The starting design was a 120-residue nanobody (VHH), modelled against a helicase-associated domain-containing protein from the Terrabacteria group. It sat over the end of a target helix and the loop that follows it.

The target sequence, possibly one domain of the protein: MLHLTPMEPGEDPPAPRTQADEWAANLRAAREYHNRHGHLQVPRKHTETVGGIDHKLGMFLDNARRRATKLTPERRAELDALGIRW

The starting nanobody: EVQLLESGGGEVQPGGSLRLSCAASGFTVSSYLMSWYRQAPGKQREWVSVIMDQGSINYAESVKGRFTISRDNAKNTLYLQMSSLRAEDTAVYYCAKYDYSDQSPPEEYWGQGTLVTVKP

Modelled complex:
Amino acid sequence: MLHLTPMEPGEDPPAPRTQADEWAANLRAAREYHNRHGHLQVPRKHTETVGGIDHKLGMFLDNARRRATKLTPERRAELDALGIRW
Amino acid sequence: EVQLLESGGGEVQPGGSLRLSCAASGFTVSSYLMSWYRQAPGKQREWVSVIMDQGSINYAESVKGRFTISRDNAKNTLYLQMSSLRAEDTAVYYCAKYDYSDQSPPEEYWGQGTLVTVKP
Repeated sequence: MLHLTPMEPGEDPPAPRTQADEWAANLRAAREYHNRHGHLQVPRKHTETVGGIDHKLGMFLDNARRRATKLTPERRAELDALGIRW
Repeated sequence: EVQLLESGGGEVQPGGSLRLSCAASGFTVSSYLMSWYRQAPGKQREWVSVIMDQGSINYAESVKGRFTISRDNAKNTLYLQMSSLRAEDTAVYYCAKYDYSDQSPPEEYWGQGTLVTVKP
């Protein structure tokens, strides 16, 4: 679950999630990929399944690179520890 | 044509050492992410170590501190220096070239492997 999803008409909303919750979930997916491969050269279209939940990990990392100057130092360090190539 | 030829496997006692080699042809080793994997009988292949084209190195936790990956650009060869070997390191070891593209699914290419047996 990578992003806050807009509520569909007629559905109960999912529990609210913050940007911090989305970051943590995507970082967990990145860590799982890194555990299996030792790197974060993740294909742009790659989806990583963690606990039965699909994360668009390739797009997450692509977006992080595009917005690198807007990331906090803490978030940069988390991705650096997993070997992201900026 | 991409070719990877692993060698250097053999039998060794626990605590022993071996150096594996992966001679590459058809591409330049230093230009690609290169990995070692291993597969024990009846088990899934597992990642062991990686060296990236820019030189960053990583290891699976189970081998960290005991194995060292390196490459020799003049010989176009990838190495895995293994020390403090244990019975659980018994496996066929493969080197792999990571073939990544933004526009297509990535593929890994590897050779026939070299057998490492750590005898009790």

Residues are numbered sequentially along each chain, not by an antibody scheme. Nothing was measured in a laboratory: all structures were predicted, and each effect was judged from the computed interface.

The nanobody's framework residue Trp47 lay against target Arg36, His37 and Gly38. In CDR2, Val50 and Met52 rested on target Gly38 and His39 respectively, Asn58 hydrogen-bonded to target His34 and Gly38, and Asp53 and Gln54 reached target Arg85. Leu33 of CDR1 met target His39 and Gln41, while Tyr98, Tyr100 and Pro106 of CDR3 followed the target loop from His39 to Pro43. This design served as the current lead until a variant outranked it.

Threonine in place of Tyr98, in CDR3, was predicted to impair binding. The tyrosine had rested against target His39 and hydrogen-bonded to the backbone of target Gln41, whereas the variant could not be placed reliably. Threonine also has a hydroxyl, but probably lacked the reach and flat surface for these contacts.

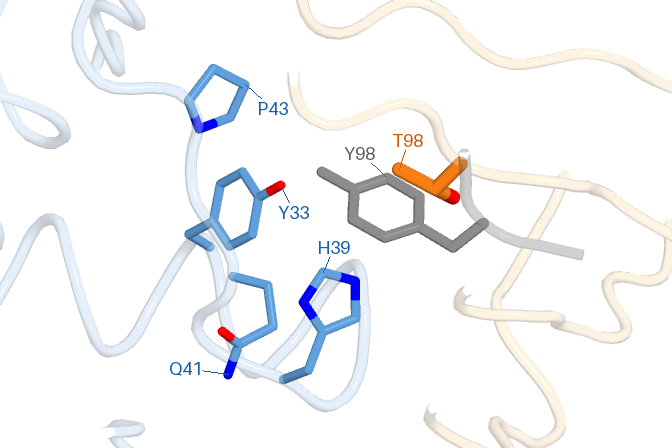
Threonine in place of Tyr98, with the old side chain in gray, the new one in orange and target Tyr33, His39, Gln41 and Pro43 in blue. These views use one predicted model apiece and draw its polar contacts as dashes; only those that persist from model to model count as bonds in the text.

With asparagine in place of Asp53, in CDR2, the modelled interface deteriorated. Aspartate had formed a salt bridge with target Arg85, and no dependable pose emerged for the variant. Asparagine is almost the same size but neutral, which suggests that the negative charge mattered.

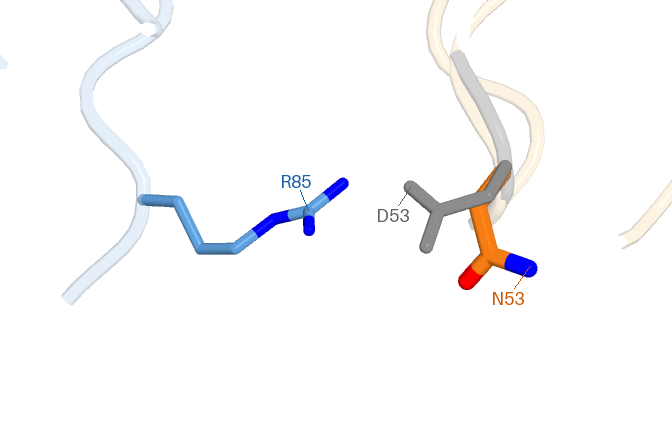
Asparagine in place of Asp53 near target Arg85, with the variant laid onto the earlier design's pose.

Arginine in place of Gln103, in CDR3, was predicted to be harmless, though it brought no benefit. Neither residue made a consistent contact with the target, so the added charge apparently had little to act on. The starting design remained the current lead.

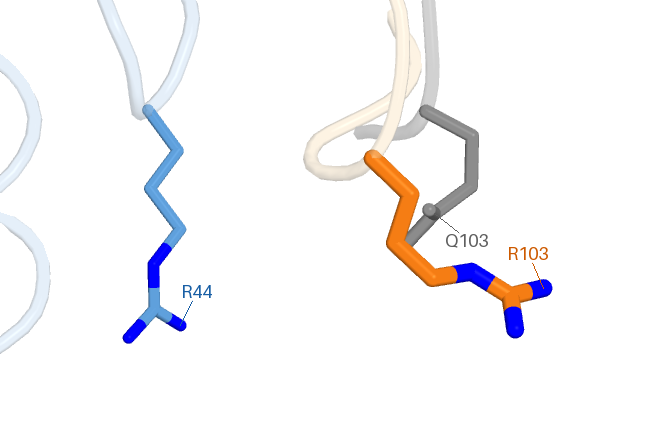
Arginine in place of Gln103, shown with target Arg44.

Glycine in place of Met52, in CDR2, was predicted to be harmful. Methionine had lain against target His39, and without it the nanobody's position became uncertain. A flexible, nonpolar side chain can mould itself to a histidine ring, while glycine offers no such surface and may also have loosened CDR2.

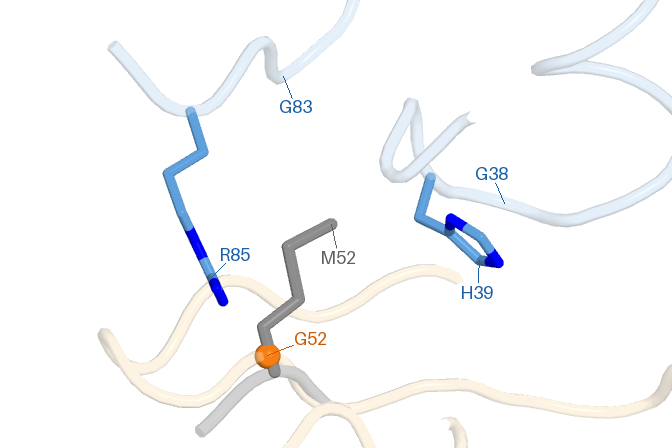
Glycine in place of Met52, shown with target Gly38, His39, Gly83 and Arg85.

With tyrosine in place of Pro105, in CDR3, the modelled interface improved. Proline had made no lasting target contact, whereas tyrosine hydrogen-bonded to target Lys45. Nearby, binder Gln103 gained a backbone-to-backbone hydrogen bond with target Arg44, and binder Ser104 also bonded to that arginine, although binder Tyr100 lost its packing against target Pro43. The benefit could have come from the tyrosine itself or from releasing proline's restraint on the backbone. This variant became the current lead.

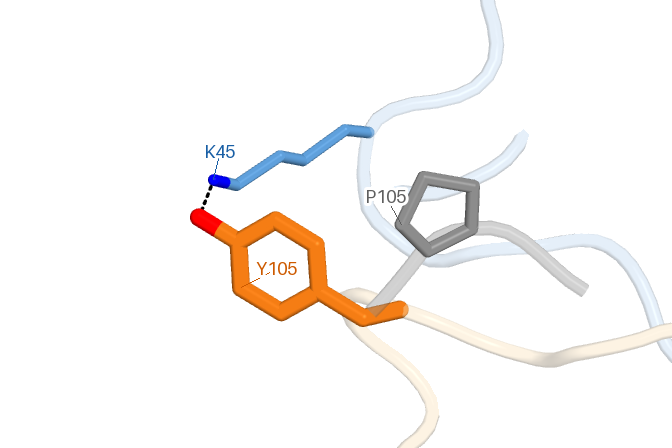
Tyrosine in place of Pro105, shown with target Lys45.

Tyrosine in place of Gln103 left predicted binding about the same. In the current lead, glutamine touched and hydrogen-bonded to target Arg44. Tyrosine kept the backbone bond, spread over target Gln41, Arg44 and Arg65, and hydrogen-bonded to the last of these. Meanwhile, binder Tyr100 traded its contacts with target Val42 for a hydrogen bond to target Arg85, and binder Leu33 lost contact with target Gln41. Gains and losses may have cancelled, and the mutation was not kept.

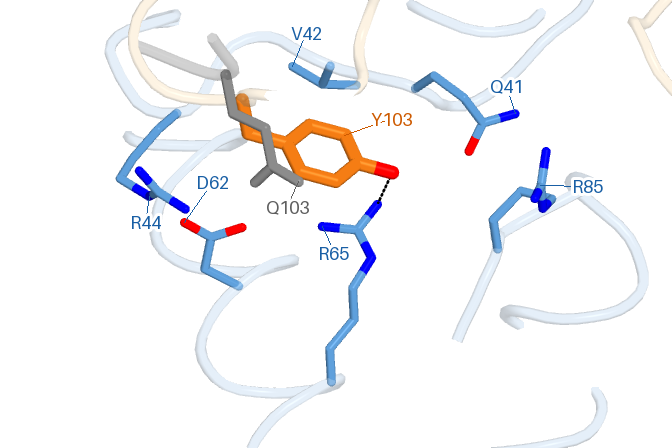
Tyrosine in place of Gln103, shown with target Gln41, Val42, Arg44, Arg65 and Arg85.

Threonine in place of Tyr105 was predicted to improve binding, and this variant became the current lead. The contacts did not explain the result: the hydrogen bond to target Lys45 disappeared, threonine found no regular partner, and binder Leu33 no longer leaned on target Gln41. Since both tyrosine and threonine outranked proline, this position may have mattered mainly through the shape of CDR3.

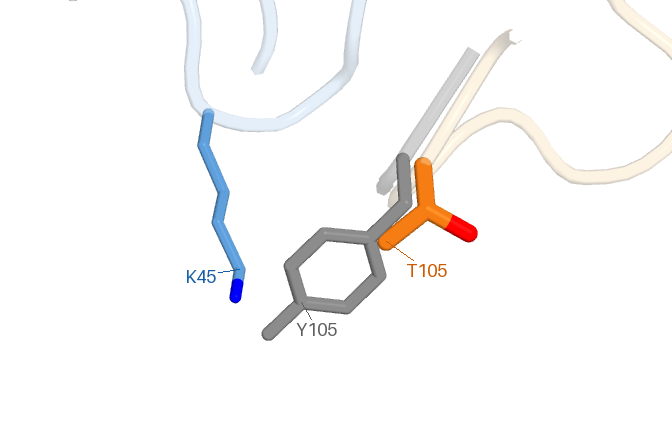
Threonine in place of Tyr105, shown with target Lys45.

Glutamine in place of Val50, in CDR2, was predicted to impair binding severely. Valine had sat against target Gly38, and the variant found no convincing placement. Because glycine has no side chain, a partner can approach its backbone closely. Compact valine probably suited that spot, where a longer, polar amide would be hard to accommodate.

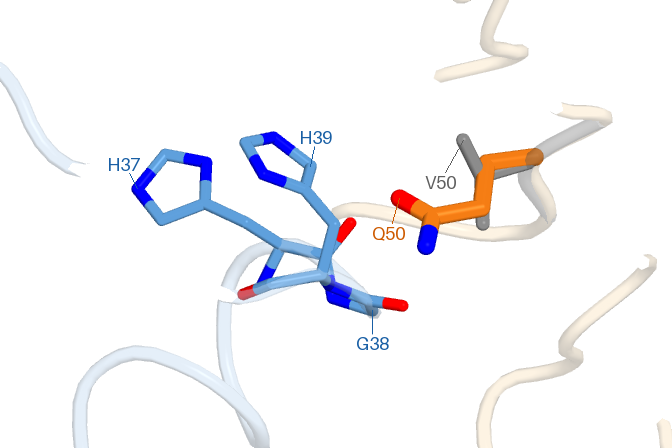
Glutamine in place of Val50 near target His37, Gly38 and His39, with the variant laid onto the earlier design's pose.

Valine in place of Leu33, in CDR1, was predicted to be harmful. Leucine had pressed against target His39, whereas valine only grazed target His39 and Gln41. Binder Met52 picked up a contact with target Gln41, evidently without making up the difference. Both leucine and valine are hydrophobic, so the likely problem was valine's shorter reach.

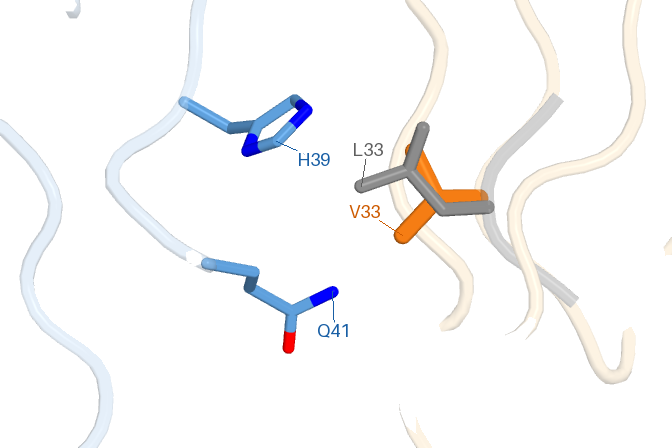
Valine in place of Leu33, shown with target His39 and Gln41.

With serine in place of Tyr100, in CDR3, the modelled interface deteriorated sharply. Tyrosine had covered target Gln41 and Val42 and hydrogen-bonded to the valine's backbone. Serine made a hydrogen bond to target Gln41 instead, and binder Leu33 regained contact with that residue. A small polar side chain seemed a poor substitute for the broad ring and its backbone bond.

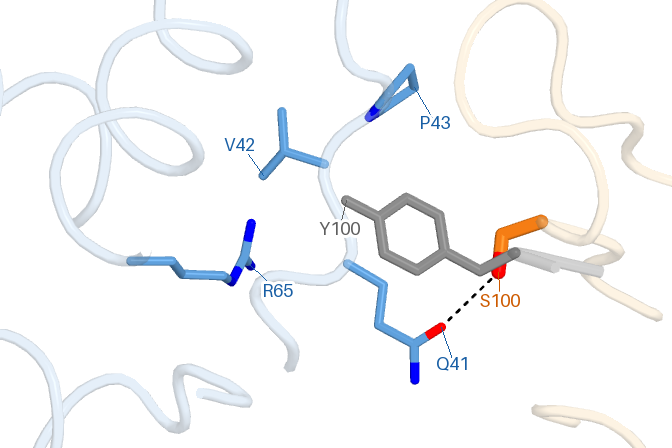
Serine in place of Tyr100, shown with target Gln41, Val42, Pro43 and Arg65.

Histidine in place of Tyr100 was predicted to be very harmful. Where tyrosine had engaged target Gln41 and Val42, this variant gave no trustworthy arrangement to inspect. Histidine is aromatic, but smaller and more polar. Taken with serine, it suggested that neither a hydroxyl nor a ring was enough without tyrosine's size and geometry.

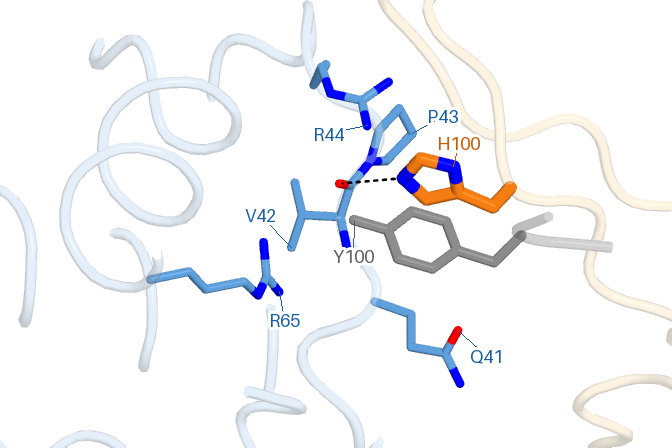
Histidine in place of Tyr100, shown with target Gln41, Val42, Pro43, Arg44 and Arg65.

Alanine in place of Pro106, in CDR3, was predicted to impair binding. Both residues touched target Pro43, but binder Ser104 lost its hydrogen bond to target Arg44. New packing of binder Leu33 against target Gln41, and of binder Tyr100 against target Pro43, did not compensate. Proline's rigidity at this position may have helped to orient its neighbours.

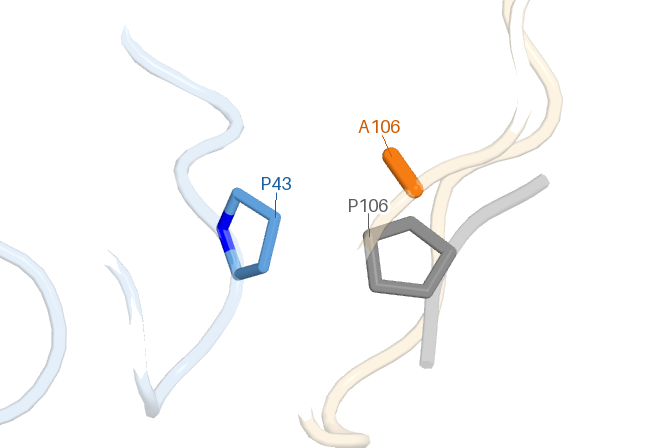
Alanine in place of Pro106, shown with target Pro43.

Aspartate in place of Ser104, in CDR3, was predicted to be helpful. Serine had hydrogen-bonded to target Arg44, whereas aspartate lay against it and formed a salt bridge. Binder Gln103 also gained packing against the same arginine. A carboxylate complements arginine in both charge and hydrogen bonding, which plausibly explained the gain. This variant became the current lead, retaining Thr105.

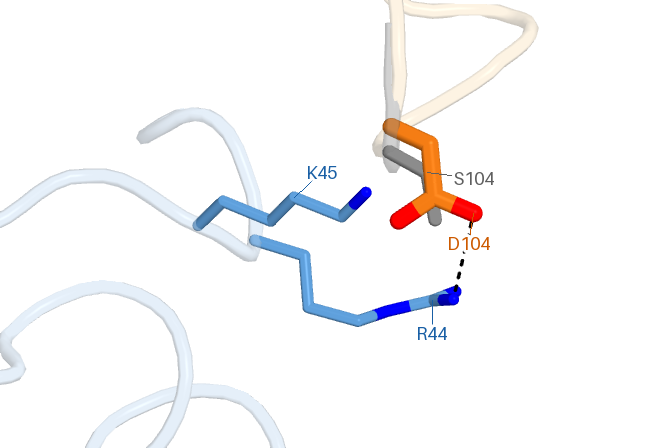
Aspartate in place of Ser104, shown with target Arg44 and Lys45.

With glutamine in place of Tyr98, the modelled interface deteriorated greatly. Tyrosine's packing against target His39 and Gln41, and its bond to the latter's backbone, gave way to a hydrogen bond with the histidine. Binder Tyr100 gained contact with target Pro43 but lost its bond to the backbone of target Val42, which binder Gln103 took up. These rearranged contacts apparently could not replace the ring.

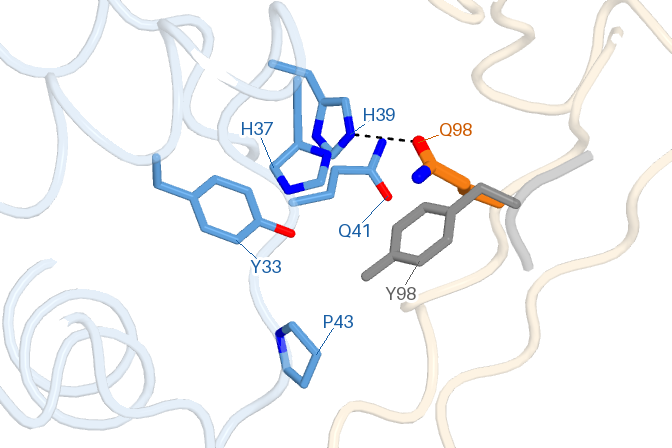
Glutamine in place of Tyr98, shown with target Tyr33, His37, His39, Gln41 and Pro43.

Glutamate in place of Gln103 made no appreciable difference to predicted binding and was not carried forward. The backbone bond to target Arg44 persisted, and packing against that residue gave way to a salt bridge. However, the new negative charge lay close to target Asp62, so repulsion may have offset attraction. The tolerance of this position also fitted a role resting mainly on its backbone.

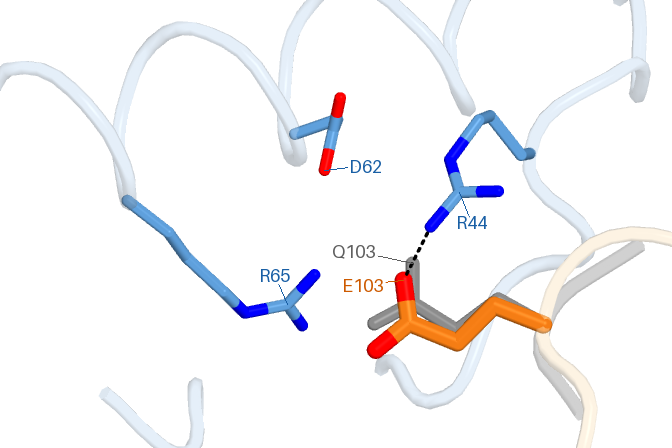
Glutamate in place of Gln103, shown with target Arg44, Asp62 and Arg65.

Tyrosine in place of Pro106 was predicted to impair binding greatly. Like proline, it rested against target Pro43, so the contacts offered no explanation. As alanine had also fared worse, the loop may have depended on proline's shape, with tyrosine's bulk adding a further cost.

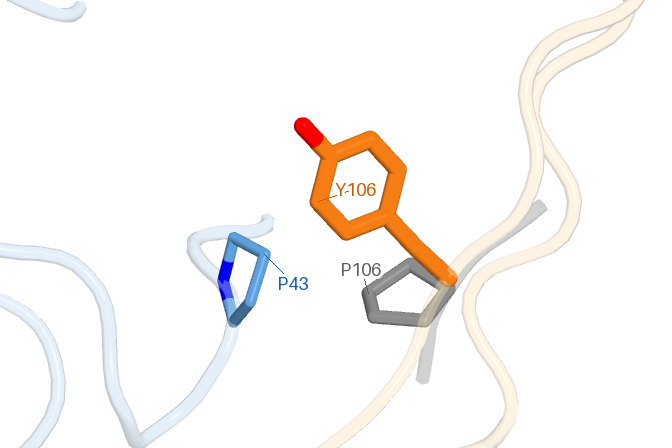
Tyrosine in place of Pro106, shown with target Pro43.

Histidine in place of Tyr98 was predicted to be highly harmful. Tyrosine's contacts with target His39 and Gln41 vanished, and the new side chain made no stable ones. Binder Tyr100 now met target His39 and gave up both its packing and its hydrogen bond at target Val42. Threonine, glutamine and histidine had all fallen short, suggesting that this site called for tyrosine's combination of ring and reach.

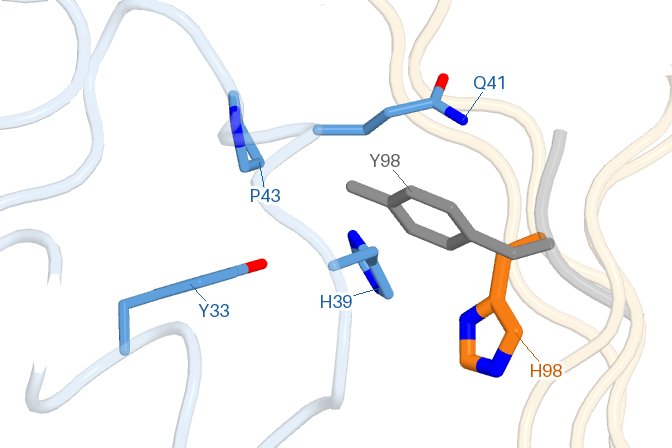
Histidine in place of Tyr98, shown with target Tyr33, His39, Gln41 and Pro43.

The best design overall carried aspartate in place of Ser104 and threonine in place of Pro105. Its modelled interface ranked far above that of the start and was predicted with moderate confidence.

Its sequence: EVQLLESGGGEVQPGGSLRLSCAASGFTVSSYLMSWYRQAPGKQREWVSVIMDQGSINYAESVKGRFTISRDNAKNTLYLQMSSLRAEDTAVYYCAKYDYSDQDTPEEYWGQGTLVTVKP

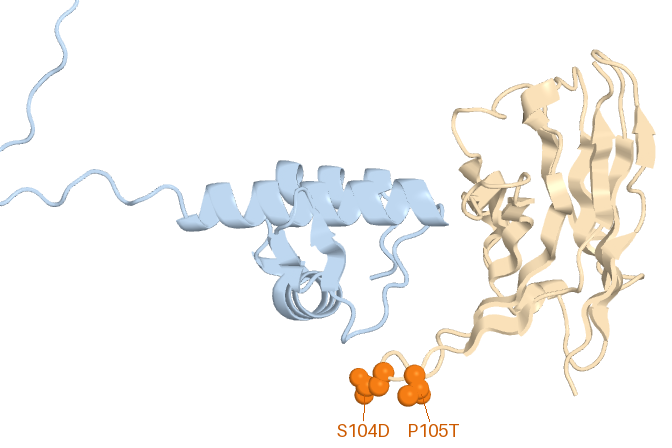
The whole final complex, with the target in pale blue, the binder in pale orange and the side chains that differ from the start as orange spheres.

Against this target, the predictions favored a binder that closely followed the target loop from Gly38 to Arg44. On the nanobody, that meant compact Val50 against target Gly38, the longer hydrophobic Leu33 and Met52 against target His39, Tyr98 and Tyr100 supplying both ring packing and bonds to the target backbone, and Pro106 against target Pro43. Aspartates were favored at binder positions 53 and 104, opposite target Arg85 and Arg44 respectively. Binder Tyr37, Trp47, Gln54 and Asn58 also made contacts in the final model, but no variant tested their importance.

The predictions tolerated every side chain tried at binder position 103 and preferred threonine to tyrosine, and tyrosine to proline, at 105. They disfavored shortening the binder's hydrophobic side chains at 33 and 52, putting a longer polar one at 50, neutralizing Asp53, replacing Pro106, or exchanging Tyr98 or Tyr100 for a smaller polar residue, even one that formed a new hydrogen bond.